# Mutating a helical minibinder against a DUF6883 protein

The starting design was a 64-residue minibinder that laid two helices across the strands and nearby loops of its target, a bacterial DUF6883 domain-containing protein. Every structure and outcome here was computed, not measured in an experiment.

Target sequence: MKLPNPSKTFIDDNKLAGYSLNVNHDEGKHKARVFKSALNLTIDNIEELKQALLEAVKTYEAILDKANSYGQKYIIDFPLTRDNKTAIVHSVWIVRNDENFPRLVTCYLL

Starting design: SEERELYRVVQEILQLAPSKTQMREVMKLFNRAKRAYRRGDEEEFEKYMKILRELLEEYEKQHQ

Modelled complex:
């Protein structure tokens, strides 16, 4: 299935920069290291990752994930190619109960 | 786990540098297998896993 209102997708740049691509984050550092080792993708390339995530919401079907008190979560796994290397980005999204568009929860490479 | 095996098979296929058309087919099968796994449909999951393993073998032969 496709997520609602993909053109209204929200990605908090501070979460991407501060967590997913932050090699110094206590919990996220291992995920950030994989982005660098597998695709040479670091915080300097944050806009490239953001655009790939936005495009994935428009392009790929989502898999229903768990709901919580804030909303319904979804998973989109999609391929990302950089420098002739390809890896699968695992991205988790939420559509909050009082909203009708996706918000990025987290992403990392499989 | 069965889900981790799915990831391993698909990663091996991706390492063989499939074409864009091949990649789209592989990702379609991957998502179908993952959806089946998450709803507990073991028979459907194994159906797609078998197809993915056959594709891996096929691509390995072409890569040689």
């Amino acid at each position: 299935m496709k997520l609602p209102n993909p053109s209204k997708t929200f990605i908090d740049d501070n979460k991407l920069a501060g967590y997913s691509l932050n090699v110094n984050h206590d919990e996220g550092k291992h995920k950030a290291r994989v982005f660098k080792s597998a695709l040479n993708l670091t915080i300097d390339n944050i806009e490239e990752l953001k655009q790939a995530l936005l495009e994935a919401v428009k392009t790929y079907e989502a898999i229903l994930d768990k709901a919580n008190s804030y909303g319904q979560k979804y998973i989109i796994d999609f391929p990302l190619t950089r420098d002739n290397k390809t890896a699968i980005v695992h991205s988790v999204w939420i559509v909050r109960n009082d909203e009708n568009f996706p918000r990025l929860v987290t992403c990392y490479l499989l | 786990s069965e889900e981790r095996e799915l990831y391993r098979v698909v990663q091996e296929i991706l390492q063989l540098a499939p074409s864009k058309t091949q990649m789209r087919e592989v990702m379609k099968l991957f998502n179908r297998a993952k959806r089946a796994y998450r709803r507990g449909d073991e028979e459907e999951f194994e159906k797609y896993m078998k197809i993915l393993r056959e594709l891996l073998e096929e691509y390995e032969k072409q890569h040689q």

On the binder's first helix, V10 and L14 rested against target I88, while Y7 and Q11 met target L110. On the second, M23, M27 and F30 covered a largely hydrophobic patch around target P79 and I88. Farther along, the binder's K34, R35 and R38 formed salt bridges with target D77, E61 and D65, respectively.

Each design mutated the best binder so far, called the baseline, and was compared with it.

## Design 1: F30→V

F30, on the second helix, lay against target D77 and I88. With valine there, the binder ended up with worse predicted binding. It could not be placed reliably on the target, perhaps because valine, short and poorly suited to helices, left a gap.

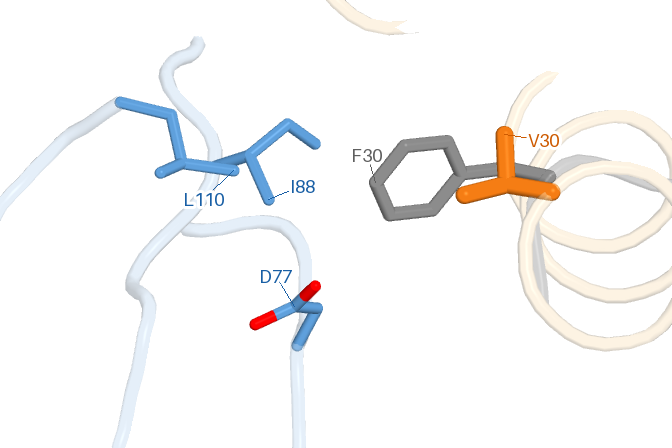
F30→V near target D77, I88 and L110, with the old side chain in gray, the new one in orange and target residues in blue. In every panel, a dashed line is a polar contact in that particular model; the text goes by what most predictions agree on, which may be fewer bonds.

## Design 2: K34→S

K34, a helical turn along, touched target I63 and paired with target D77. The prediction for serine: no real difference. S34 lost the salt bridge and only grazed I63, suggesting that the charge pair was dispensable in this baseline.

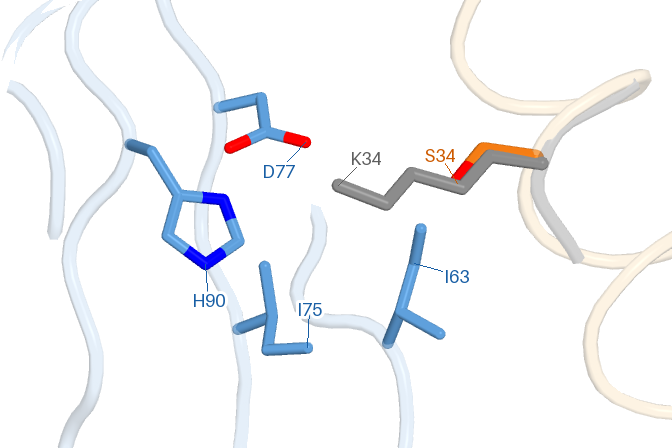
K34→S with target I63, I75, D77 and H90.

## Design 3: F30→L

Leucine replaced the ring that sat on target D77 and I88. Engineered into the baseline, the mutation preserved predicted binding. L30 made only faint contact with either residue, while binder R35 picked up target I63. Longer and more helix-friendly than valine, leucine may have been an adequate filler. The starting design remained the baseline.

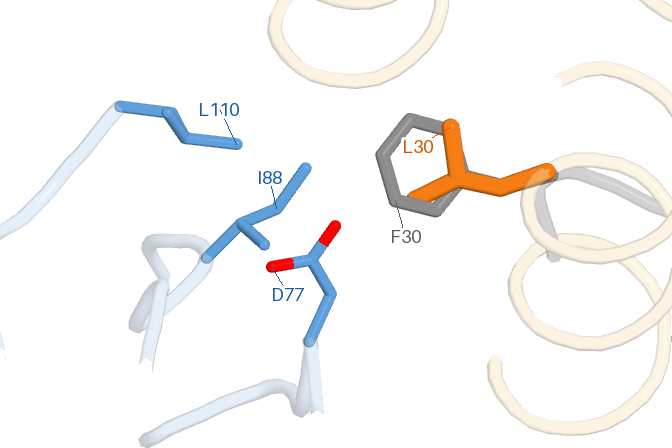
F30→L with target D77, I88 and L110.

## Design 4: F30→Y

Tyrosine added a hydroxyl to the same ring beside target D77 and I88. F30→Y was a large gain for predicted binding and became the baseline.

Y30 left I88 but stayed against D77 and hydrogen-bonded to it. Elsewhere, binder Q11 gained target I88, R35 gained target I63, and M27 lost target F78. The hydrogen bond probably drove the gain: covering a carboxylate displaces water, and tyrosine, unlike phenylalanine, supplies a replacement partner.

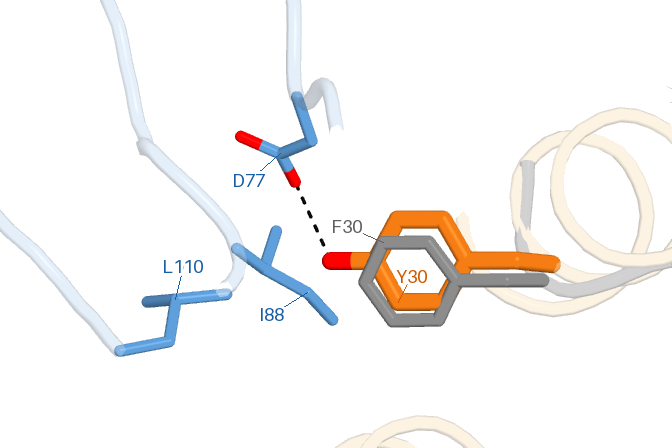
F30→Y with target D77, I88 and L110.

## Design 5: R35→Y

R35, on the second helix, paired with target E61 and leaned on target I63. R35→Y weakened predicted binding. The tyrosine lost the salt bridge and merely brushed I63, although binder Y7 gained contact with target I88 and a hydrogen bond to the backbone of target L110. A rigid, neutral ring may suit this acidic area less than a flexible, positive chain.

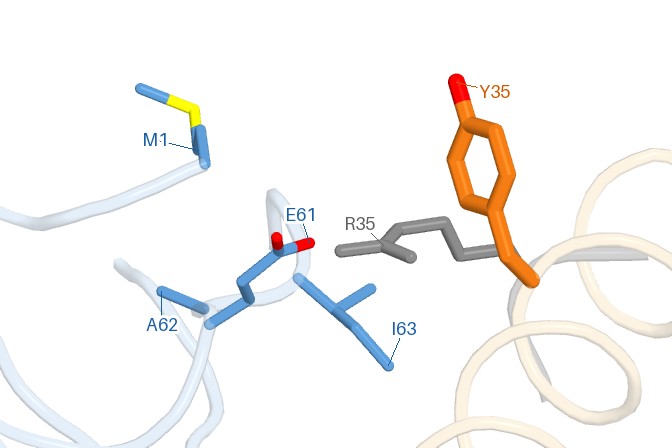
R35→Y with target E61, A62 and I63.

## Design 6: Y30→R

Arginine replaced the tyrosine that hydrogen-bonded to target D77. With Y30→R in place, modelled binding was far weaker than for the baseline. R30 did lie against D77 and form a salt bridge, and binder R24 and M27 gained contacts. But V10 and Q11 lost target I88, and R35 lost target I63, so accommodating arginine may have disturbed the wider fit.

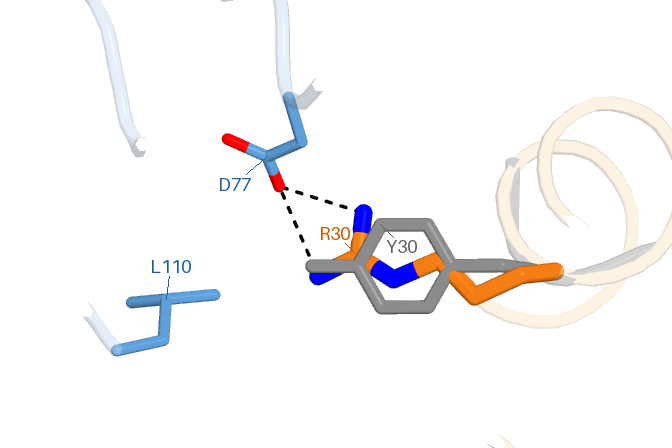
Y30→R with target D77 and L110.

## Design 7: K34→A

Binder K34 still touched target I63 and paired with target D77. As for alanine there, the binder came out worse in predicted binding. A34 hardly reached I63, while binder Q11 lost target I88 and M27 lost target Y60.

Serine had shed the same salt bridge without a clear penalty, but before Y30 arrived. Either the background or the replacement could account for the difference.

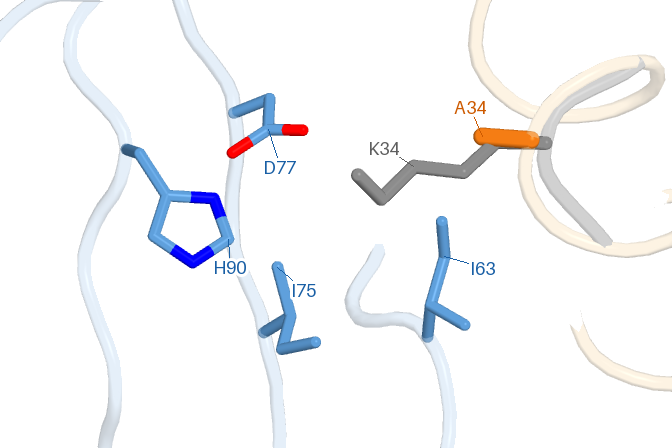
K34→A with target I63, I75, D77 and H90.

## Design 8: V10→L + R38→P

V10, on the first helix, sat on target I88, and R38, on the second, paired with target D65. The computed call for the pair: far worse. No dependable bound arrangement emerged. Proline removes the charge and can break a helix, while leucine might crowd I88, but neither mutation was tested alone.

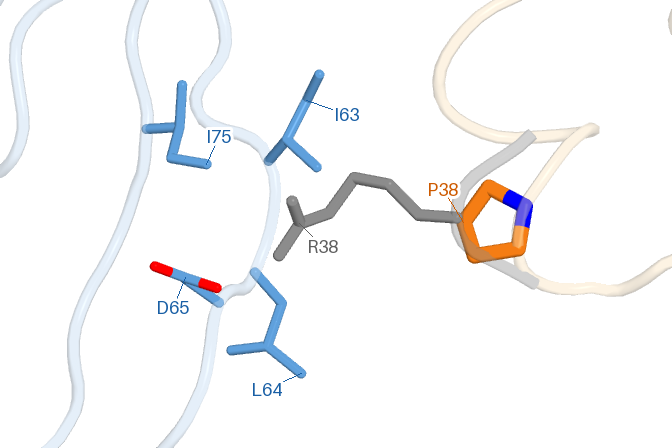
R38→P with target I63, L64, D65 and I75.

## Design 9: Y7→F + Y30→Q

Y7, on the first helix, rested on target L110, and Y30 hydrogen-bonded to target D77. Built into the baseline, these mutations greatly loosened predicted binding. F7 kept L110, but Q30 scarcely met D77. Binder R35 lost target I63, while R24 and M27 gained contacts. Losing the Y30 interaction seemed the likelier cause, though the pair could not establish that.

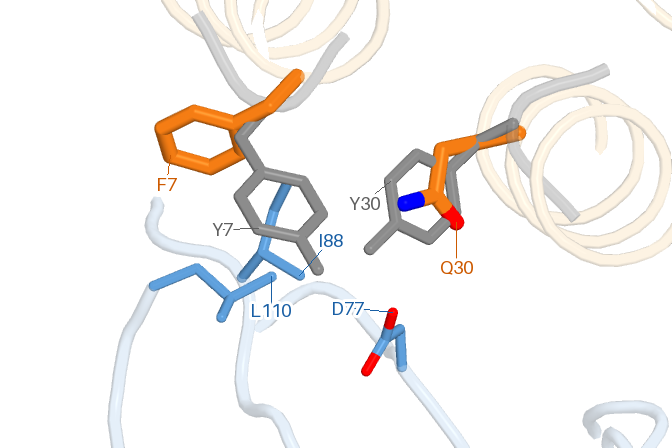
Y7→F + Y30→Q with target D77, I88 and L110.

## Design 10: Q15→R + R35→K

Q15, on the first helix, hydrogen-bonded to the backbone of target T86, and R35 engaged target E61 and I63. The pair was roughly neutral for predicted binding. R15 found no lasting partner, and K35 kept I63 without the salt bridge. Set beside R35→Y, this hinted that packing or general positive charge mattered more than that particular bridge.

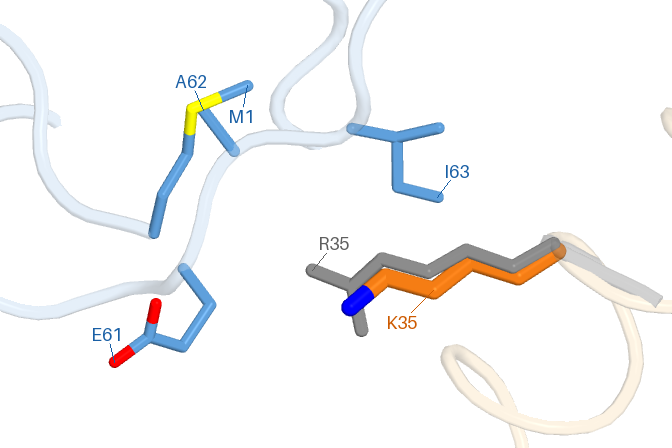
R35→K with target E61, A62 and I63.

## Design 11: Y30→K

Lysine took the place of the tyrosine bonded to target D77. Y30→K sharply weakened modelled binding. Like arginine, K30 touched D77 and formed a salt bridge. Binder R24 gained target T59 and Y60, and R35 again lost target I63. Opposite charge was apparently no substitute for a rigid ring holding a hydroxyl in position.

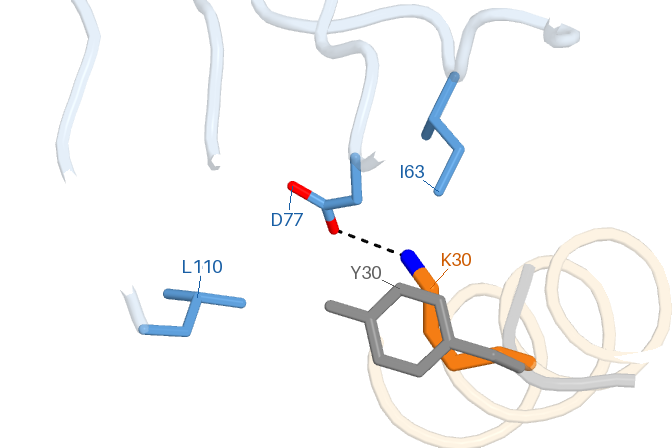
Y30→K with target I63, D77 and L110.

## Design 12: L14→E

L14, on the first helix, nestled against target T86 and I88. With glutamate in place, predicted binding was much weaker than for the baseline. The binder's position became uncertain, plausibly because burying a charge against this largely nonpolar surface is costly.

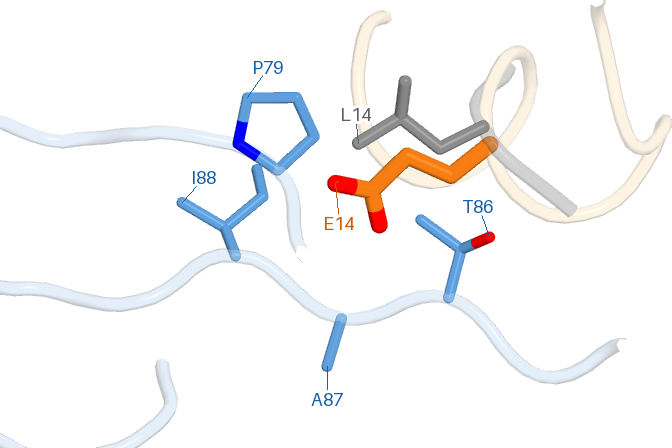
L14→E with target P79, T86, A87 and I88.

## Design 13: M27→S

In the baseline, M27 reached from the second helix to target Y60, D77 and P79. Given serine instead, the binder ended up far worse in predicted binding. There was no trustworthy complex to inspect, but a small polar side chain probably could not cover the surface that methionine had spanned.

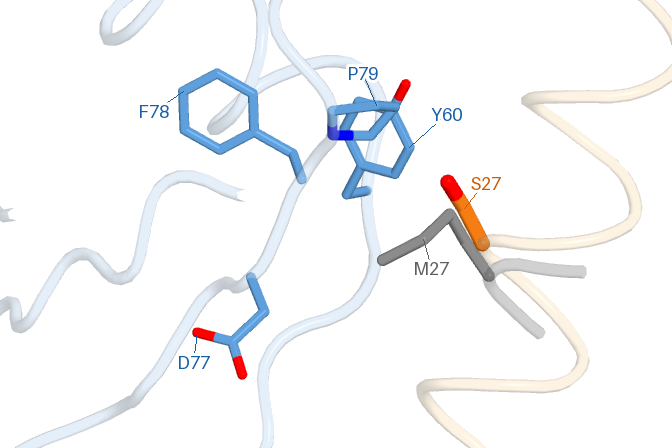
M27→S with target Y60, D77, F78 and P79.

## Design 14: Q11→L

Q11, on the first helix, touched target I88 and hydrogen-bonded to the backbone of target L110. The prediction for Q11→L: better binding. Leucine gave up that bond and settled against target A87 and I88. Covering these nonpolar residues was likely worth more than a hydrogen bond that water could also supply. L11 joined Y30 in the baseline.

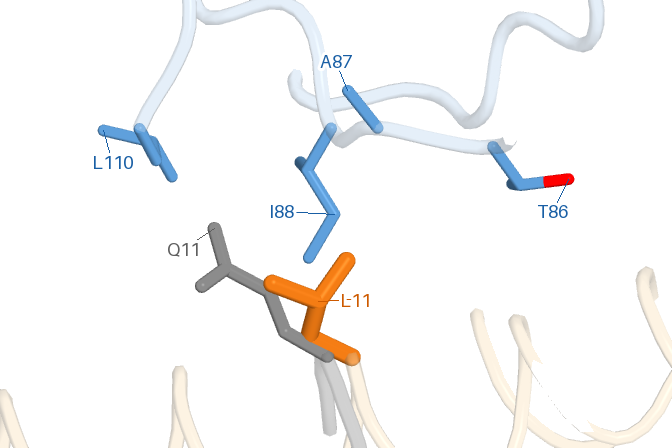
Q11→L with target T86, A87, I88 and L110.

## Design 15: M23→V

M23, on the second helix, contacted target P79. Introduced into the baseline, M23→V left modelled binding about the same and was not kept. Valine only skimmed target Y60 and P79, suggesting that close packing here contributed little.

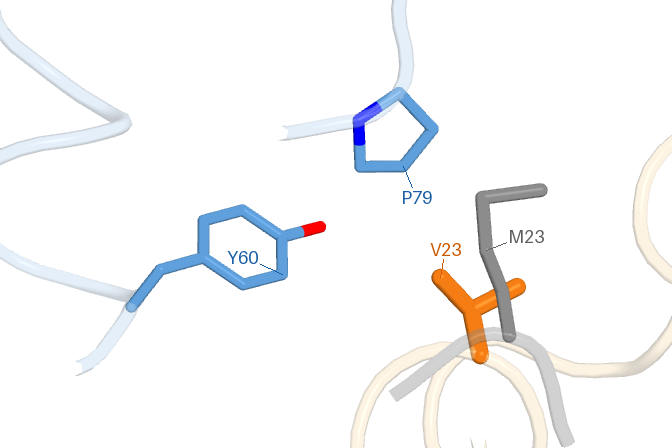
M23→V with target Y60 and P79.

## Design 16: Y7→I + N31→T

Binder Y7 lay on target L110, while N31, on the second helix, only grazed target E61 and I63. The pair was a gain for predicted binding, and both mutations were kept. I7 held on to L110, T31 sat more closely against E61 and I63, and binder M27 regained target F78. Threonine's methyl group may have improved the fit, but either mutation, or both, could have been responsible.

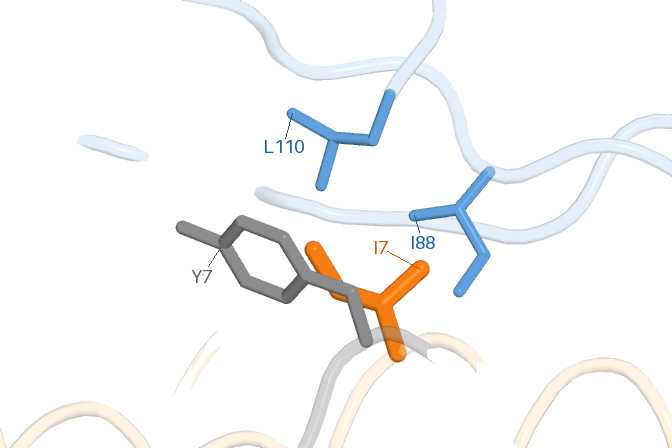
Y7→I with target I88 and L110.

## The final design: Y7→I + Q11→L + F30→Y + N31→T

Design 16 was the best overall, with a confidently modelled interface and far better predicted binding than the start.

Final sequence: SEERELIRVVLEILQLAPSKTQMREVMKLYTRAKRAYRRGDEEEFEKYMKILRELLEEYEKQHQ

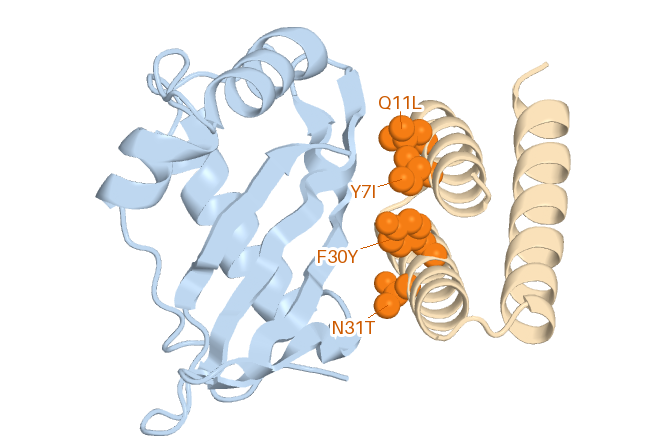
The final complex, with the target in pale blue, the binder in pale orange and the side chains changed from the start as orange spheres.

## What this target wants from a binder

Above all, the predictions favored tyrosine at binder position 30, lying against target D77 and hydrogen-bonding to it. They also favored hydrophobic side chains at 10, 11 and 14 over the target strand from T86 to I88, and a long nonpolar one at 27 across target Y60, F78 and P79. Isoleucine at 7 and threonine at 31 were favored as a pair, while position 23 tolerated a smaller residue.

Near target I63 and its acidic neighbors, the predictions supported keeping lysine at 34 once Y30 was present, and a flexible positive residue at 35. Binder R38 retained its salt bridge to target D65, though its contribution was never isolated.

The changes to avoid, by these predictions, were valine or a positive charge at 30, a negative charge at 14, a small polar residue at 27 and tyrosine at 35. Glutamine at 30 and proline at 38 were also suspect, though each appeared only alongside another mutation.